The target is a DUF6265 domain-containing protein from Flavilitoribacter nigricans.

Target sequence: MSRSERQRIGSMKYPHQKQTGLKNGVLATARPGWSGSEWCWKFSLLIWLGLFLSCSAAKTERLDFLTGTWKVSGKEQYEVWEKNGKRGFRGYAYRGTGAEQQITERLEIRLRNGRLVYEATVPDQNEGATIRFSLNEALTDRFSFENAQHDFPKKIQYRLLTADRIEVTVLGEAGKGFSYIQERE

Starting nanobody, numbered sequentially: QVQLQESGGGLVQAGGSLRLSCAAAGRPISDYDVGWFRQAPGKEREFVGTMSGIGGYTYYADSVKGRFIISRDNAKNTVYLQMNSLKPEDTAVYYCAAKDAGIFLGGRYDYWGQGTQVTVSS

Co-folded model of the target and the binder:
């Protein structure tokens, strides 16, 4: 069943399936207040307008560290993020420098139905179709954006190592994939 | 940009093995995701497998999984396709192709070799 669903239309298409979970093992700091939506419910009747705006900002603020330009260690490959209003981030990945830059992916993180969703559009594929990955809110040591129905990747993970270094992990079926370091420019 | 040249095609009996090479010139092969594609007469070009430039991760079409192995030799600037347990339905022109390395292995492959014929006789 999953084999036939992975067959591509044309040479490189994105069929659907399965998600694998990852074990949480990092004990840096607890995040007991990370569930902003639960907090939003407590205040919705009393200060609805102010509370609504505050809840949206709180969810996106956890990713503020992403803003800026990140360089893949040892390569001329880059990922840029900037705030996109109060509800998310806009970004892109590119290769090269100066006038030789070539954008490889256009990226967004936005709130959709109260959840952060990572969206990627790969140029010249499926007429610019967007692939969506939802944040796994159960993880405390990293931000894991997941789509079990996507062939590869199924998970795109950001783990903050220092203010200027992040580990990106890209996973497919059975938790197999690769990781690399990006450094802030 | 990068220029690709396949080699190693030929005639082989069913059940046999063959290794294709994809030699790159102009740029380091590890800057690219490198895919293998094939096209039989009268059919659409189909995906065979790919190796990521970042990390060397390999991903295969179901029809070849377990029989074909992609490897890379950075010193020779070459990606290989080891084809084992070949079947007559593997008969096709095989192409290697490259795109800028990224986290998505799908997408448009911009740089193509000229192809090498593989014929598997029964």
């Amino acid at each position: 069943m999953s084999r036939s669903e992975r067959q591509r239309i044309g040479s490189m298409k994105y069929p659907h399936q399965k998600q694998t979970g990852l074990k949480n093992g990092v004990l840096a700091t607890a995040r007991p207040g990370w569930s902003g939506s639960e907090w939003c419910w407590k205040f919705s009747l009393l200060i609805w307008l102010g509370l609504f705006l505050s809840c949206s900002a709180a969810k996106t603020e956890r990713l503020d560290f992403l803003t800026g330009t990140w360089k893949v260690s040892g390569k001329e490959q880059y990922e840029v993020w900037e705030k996109n209003g109060k509800r998310g981030f806009r970004g892109y990945a590119y290769r090269g420098t100066g006038a030789e830059q070539q954008i490889t992916e256009r990226l967004e993180i936005r709130l959709r139905n109260g959840r952060l969703v990572y969206e990627a559009t790969v140029p010249d594929q499926n007429e610019g179709a967007t692939i969506r990955f939802s944040l796994n809110e159960a993880l405390t040591d990293r931000f894991s954006f997941e789509n079990a129905q996507h062939d590869f990747p199924k998970k795109i993970q950001y783990r903050l190592l220092t203010a200027d270094r992040i580990e990106v992990t890209v996973l497919g079926e059975a938790g197999k994939g690769f990781s690399y370091i990006q450094e802030r420019e | 940009q990068v220029q690709l040249q396949e080699s190693g095609g030929g005639l082989v009996q069913a059940g046999g093995s063959l290794r294709l090479s994809c030699a790159a010139a102009g740029r380091p092969i590890s800057d690219y995701d490198v895919g293998w594609f094939r096209q039989a007469p009268g059919k659409e070009r189909e995906f065979v497998g790919t190796m990521s430039g970042i990390g060397g991760y390999t991903y295969y079409a179901d029809s070849v999984k377990g029989r074909f192995i992609i490897s890379r030799d950075n010193a020779k600037n070459t990606v290989y396709l080891q084809m084992n347990s070949l079947k007559p339905e593997d008969t096709a022109v095989y192409y290697c192709a490259a795109k800028d390395a990224g986290i998505f292995l799908g997408g448009r492959y911009d740089y193509w070799g000229q192809g090498t014929q593989v014929t598997v006789s029964s």

Every structure and outcome here comes from computer prediction, with nothing measured in the lab.

## Trial 1: G53D, Y59H, D100S

In the binder's CDR2, G53 grazes target K75 and Y59 rests against D151, while D100 in CDR3 forms a salt bridge with target R95. The predicted effect of replacing them is negative.

D53 pairs with target K75 and R95, S100 hydrogen bonds to Q102, and H59 hardly reaches D151. The binder moves and loses backbone hydrogen bonds to K75 and Q77, which may outweigh the new salt bridges. The starting design remains the parent.

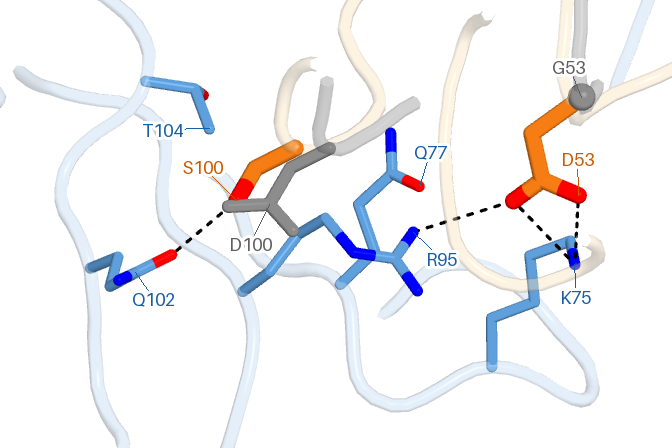
D100S and G53D near K75, R95 and Q102, with old side chains gray, new ones orange and target residues blue. Only one of the repeated predictions is pictured each time, with dashes for its possible hydrogen bonds; the description keeps to bonds found in a majority of the models.

## Trial 2: Y57F, F104D, G107D

Binder Y57 lies against target F152 and K176 to F178. In CDR3, F104 sits in a largely hydrophobic pocket lined by target A120, V122, F133, H150, P153 and I156, and G107 skims V122 and Q125. Together, the replacements have a strongly negative predicted effect.

The binder can no longer be placed reliably. A charge in the pocket is the likeliest cause, though it is not isolated here.

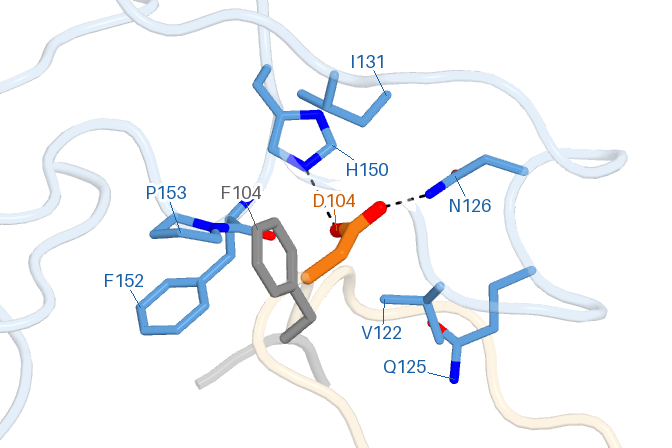
F104D with target V122, H150, F152 and P153.

## Trial 3: F104E

This time only the binder's pocket residue changes, its ring having also touched target E105. The predicted effect is strongly negative.

Again no dependable binding position emerges. Burying a carboxylate means stripping away its water, and the nearby E105 would probably repel it too.

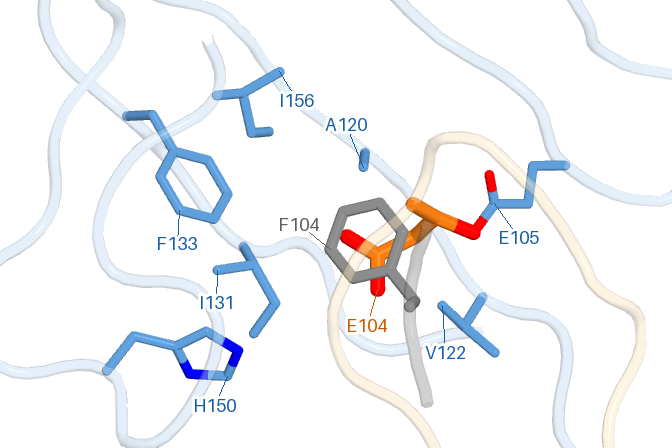
F104E among target E105, A120, V122, F133 and I156.

## Trial 4: I54F

I54 in the binder's CDR2 leans on target K75, F178 and Y180. With phenylalanine there, the predicted effect is positive.

F54 keeps those partners and also reaches V72 and Q77, while binder G53 gains a backbone hydrogen bond to K75. The larger, flat ring probably covers this partly aromatic surface better. I54F joins the parent.

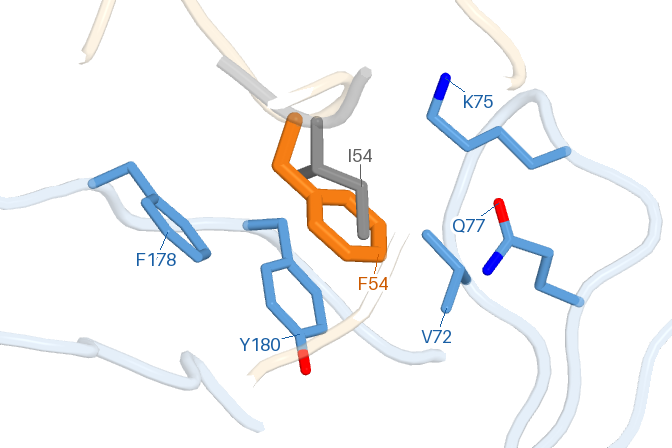
I54F against target V72, K75, Q77, F178 and Y180.

## Trial 5: T50F, S52I, L105Y

In the binder's CDR2, T50 has no lasting contact and S52 meets target F178. L105 in CDR3 touches target F152. For this set the predicted effect is sharply negative.

The complex is too uncertain to read contacts from. All three side chains grow, so crowding is plausible, but none can be singled out.

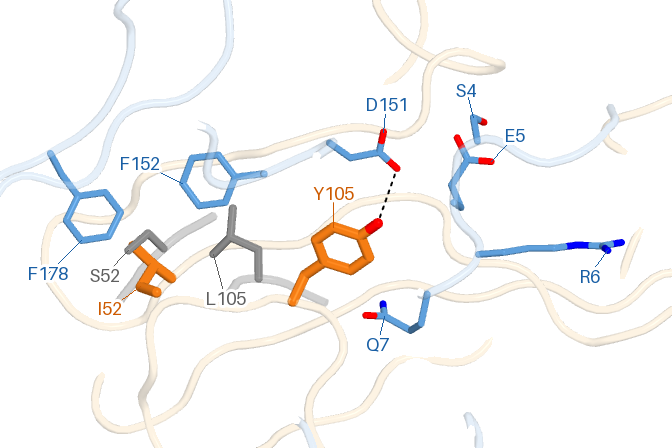
L105Y and S52I near target D151, F152 and F178.

## Trial 6: Y59F, F104L, D110L

In the parent, Y59 brushes target D151, F104 fills the pocket, and D110 in CDR3 has no steady partner. The predicted effect comes out negative.

F59 settles against target D151 and F152, and L110 finds no partner. L104 keeps A120, F133 and P153 but loses V122 and H150. Leucine may be too small for the pocket, although the other replacements could contribute.

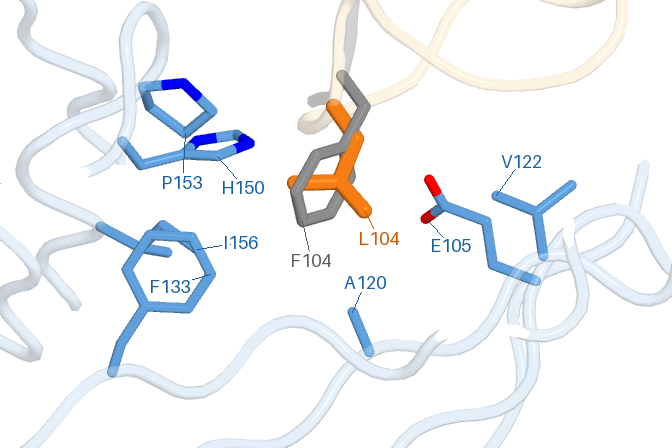
F104L with target A120, V122, F133, H150 and P153.

## Trial 7: D31E, D100L, Y109R

Binder D31 in CDR1 lightly contacts target K75 and Q77, D100 pairs with R95, and Y109 in CDR3 makes no consistent contact. Overall, the predicted effect is neutral.

E31 and R109 only graze the target, while L100 lies along target R95, Q102 and T104. The D100 salt bridge seems dispensable, unless the new packing compensates. The parent is unchanged.

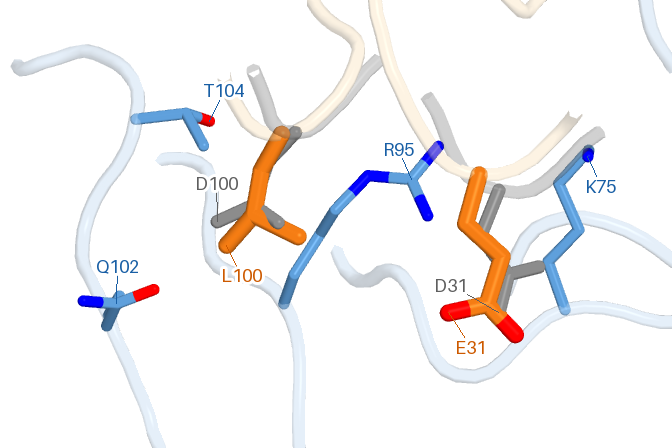
D100L and D31E near target K75, R95, Q102 and T104.

## Trial 8: L105F

The binder's L105 rests on target F152. A ring in its place gives a positive predicted effect.

F105 touches both F152 and F178, and as the binder adjusts, its Y59 gains a hydrogen bond to target D151. Bridging the target's aromatic rings is the likely benefit. L105F is carried forward.

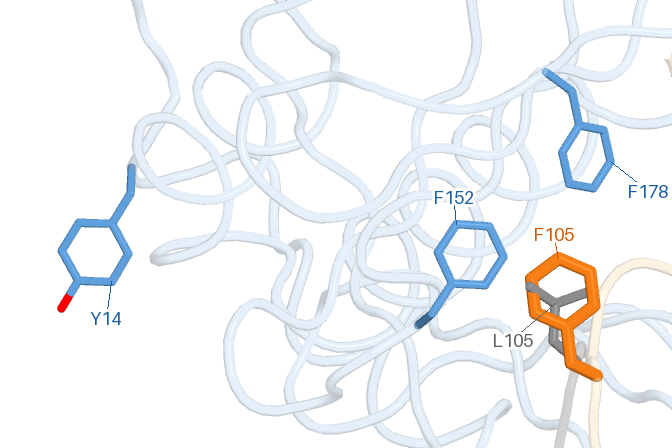
L105F with target F152 and F178.

## Trial 9: F54L, G102V, G106S

Binder F54 covers target V72, K75, F178 and Y180, while the CDR3 glycines G102 and G106 skim F178 and Q125, respectively. Here the predicted effect is strongly negative.

L54 loses V72, V102 presses on target E105, and S106 makes only light contact. Binder F105 also slips off F178. Both the missing ring and the added bulk in CDR3 may matter.

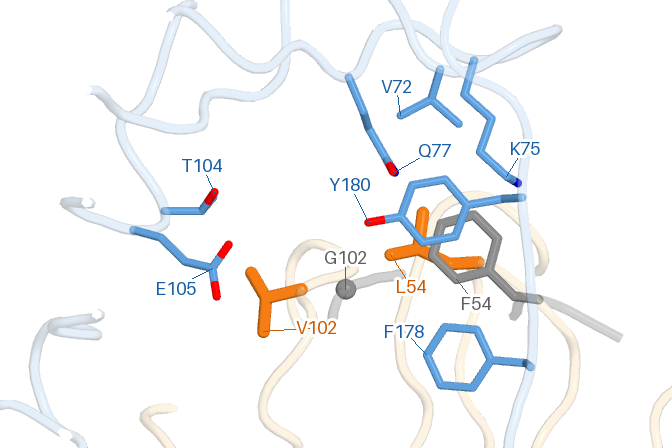
F54L and G102V with target V72, E105, F178 and Y180.

## Trial 10: D100G

Binder D100 touches target Q77 and forms its salt bridge with R95. Removing the side chain has essentially no predicted effect.

G100 only brushes those residues. The salt bridge evidently adds little, perhaps because water competes for both charges. The parent keeps D100.

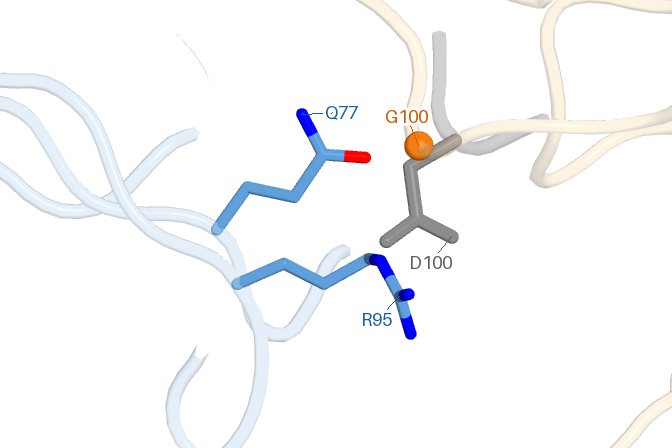
D100G beside target Q77 and R95.

## Trial 11: A101S, F104D, G107S

In the binder's CDR3, A101 touches target K75 and makes a backbone hydrogen bond to Q77, F104 occupies the pocket, and G107 grazes V122 to Q125. The predicted effect is heavily negative.

S101 keeps the hydrogen bond and S107 drifts toward target R8 and I9. D104 ends up outside the pocket, near the like-charged target E105, and binder F105 leaves F152 and F178. As in trial 3, an acid at 104 probably cannot anchor the loop.

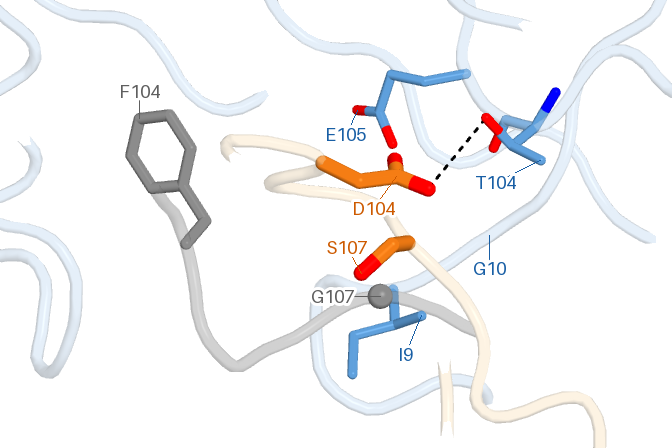
F104D and G107S near target I9, T104 and E105, with the old binder overlaid on the new pose.

## Trial 12: D31T

In the parent, D31 makes a backbone hydrogen bond to target K75. With threonine, the predicted effect is neutral.

T31 makes the same bond, which suggests that the negative charge is unnecessary here. The replacement is not kept.

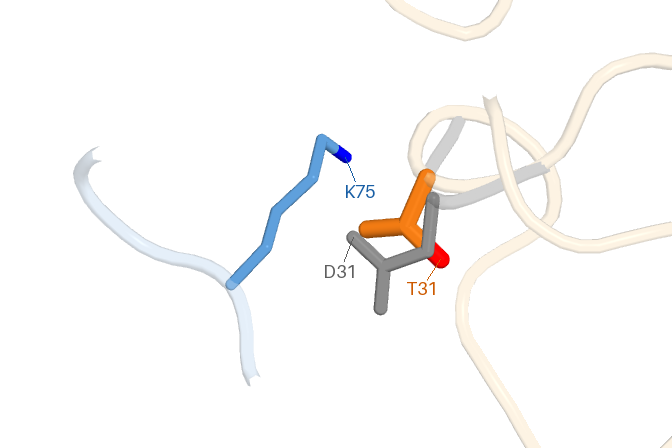
D31T beside target K75, with the old binder overlaid on the new pose.

## Trial 13: G56P, D100G, I103K

Binder G56 in CDR2 has no steady contact, and D100 pairs with target R95. I103 in CDR3 sits against target P153, I156, V170 and Y180. The combination has a positive predicted effect.

K103 forms salt bridges with target E79 and E105 and a backbone hydrogen bond to E105, while still touching I156 and V170. Lysine seems well suited, with a hydrocarbon stem for the nonpolar residues and a charged tip for the acids.

D100G was neutral alone, but P56, though it stays clear of the target, might stiffen CDR2, so the lysine's share is unproven. All three enter the parent.

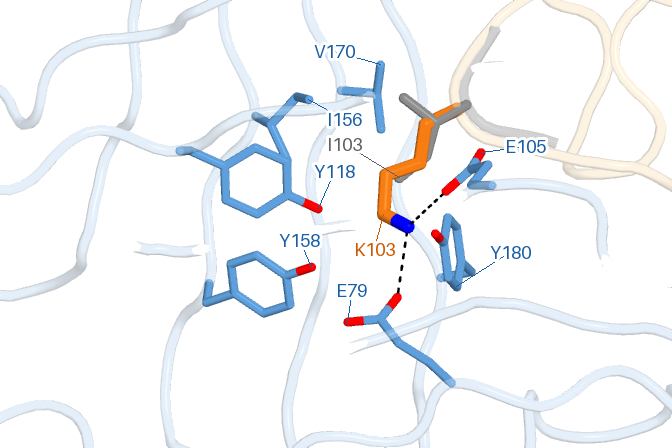
I103K among target E79, E105, I156 and V170.

## Trial 14: G102L

The binder's G102 lightly touches target E105 and F178. For leucine, the predicted effect is strongly negative.

L102 pushes against target T104 and E105, the binder shifts, and its Y59 loses its packing with D151 and F152. There is probably little room for a side chain, which also fits G102V in trial 9.

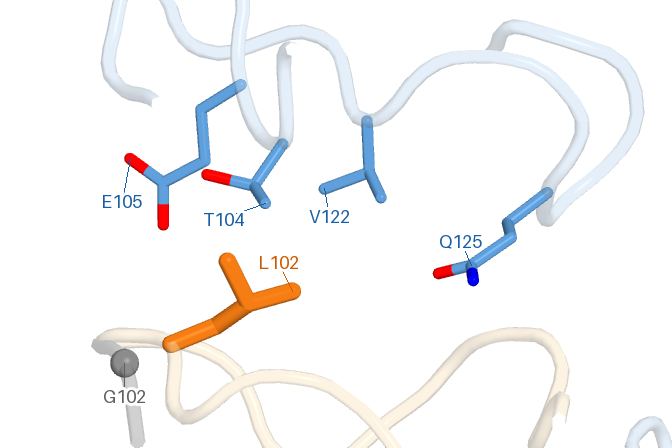
G102L near target T104 and E105.

## Trial 15: F54I, Y57F, R108K

Binder F54 spans target V72, K75, F178 and Y180, and Y57 lies along F152 and K176 to F178. R108 in CDR3 forms a salt bridge with target D124. Changing all three makes the predicted effect strongly negative.

I54 loses V72 and K75, while F57 keeps the tyrosine's partners. K108 gains a backbone hydrogen bond with P123 but no salt bridge. Undoing trial 4 probably costs something, and the lost charge pair may add to it.

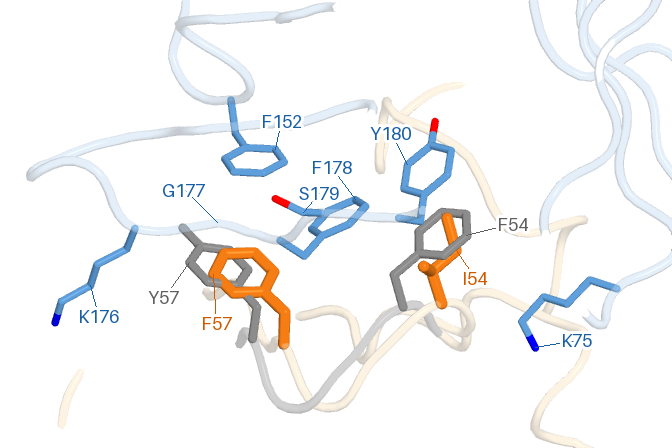
Y57F and F54I with target K75, F152, F178 and Y180.

## Trial 16: A101Y

Binder A101 holds target Q77 through a backbone hydrogen bond. The predicted effect of tyrosine is strongly negative.

Y101 keeps that bond, hydrogen bonds to K75 and lies against both residues. These added contacts do not explain the result.

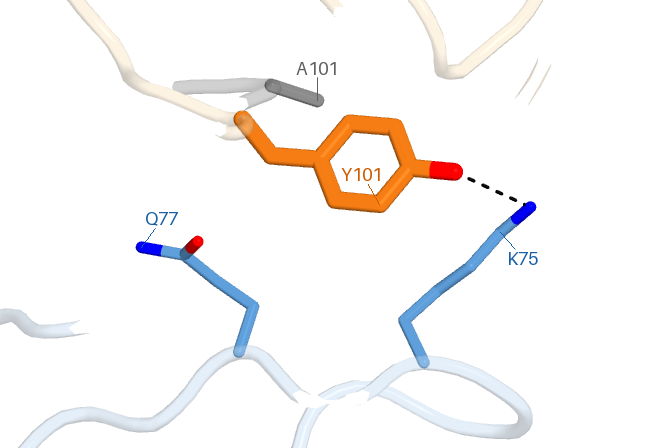
A101Y beside target K75 and Q77.

## Trial 17: Y57K, F105W, G107V

The binder's Y57 and F105 both contact target F152 and F178, and G107 brushes V122, P123 and Q125. This trial's predicted effect is steeply negative.

K57 retains only F178, W105 retains only F152, and V107 leans on V122. Binder Y59 also loses its packing with D151 and F152. The aromatic cluster appears to come apart, though no single replacement can be blamed.

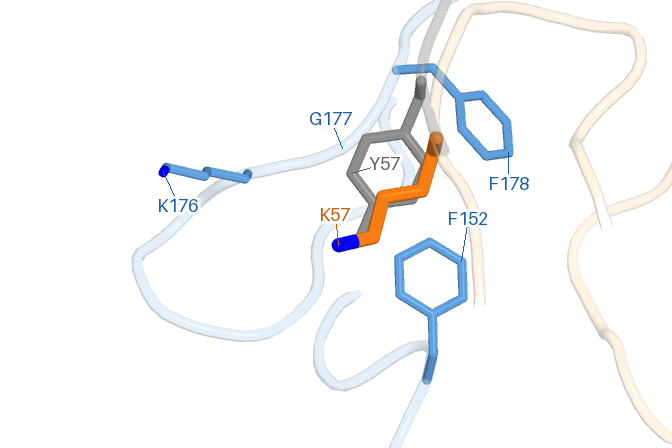
Y57K with target F152, K176, G177 and F178.

## Trial 18: K103W

Binder K103 pairs with target E79 and E105 and runs past I156 and V170. Tryptophan has a negative predicted effect.

W103 contacts target Y118, I156, V168, V170 and F178 and hydrogen bonds to Y180. However, the salt bridges vanish, binder F104 loses I156, and F105 loses F178. Extra hydrophobic contact apparently cannot make up for the lost charge pairing and disturbed neighbours.

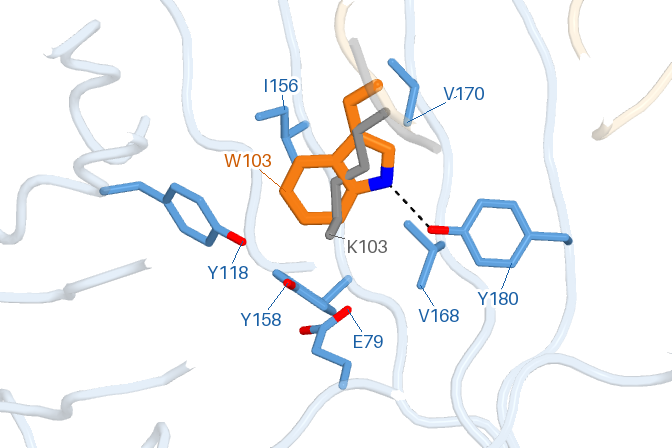
K103W among target E79, Y118, I156, V170 and Y180.

## What the target wants

The best design comes from trial 13 and carries I54F, G56P, D100G, I103K and L105F. Its modelled interface is confident, and it is predicted to be far better than the start.

Final sequence: QVQLQESGGGLVQAGGSLRLSCAAAGRPISDYDVGWFRQAPGKEREFVGTMSGFGPYTYYADSVKGRFIISRDNAKNTVYLQMNSLKPEDTAVYYCAAKGAGKFFGGRYDYWGQGTQVTVSS

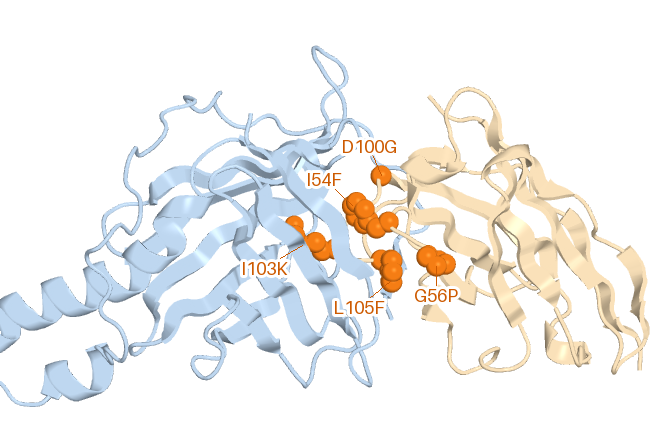
The final complex, with the target pale blue, the binder pale orange and side chains that differ from the start as orange spheres.

The predictions favor an aromatic core. Binder F104 fills the target pocket around A120, V122, F133 and P153, F54 covers V72, F178 and Y180, and F105 bridges F152 and F178 alongside Y57. Lysine is favored at 103, where it reaches target E79 and E105. Binder Y59 with target D151 and R108 with D124 look worth keeping, though neither was tested alone.

Binder positions 31 and 100 appear tolerant. The predictions argue against acids at 104, aliphatic residues in place of F54 or F105, and bulky side chains at 101 or 102, even when they add contacts.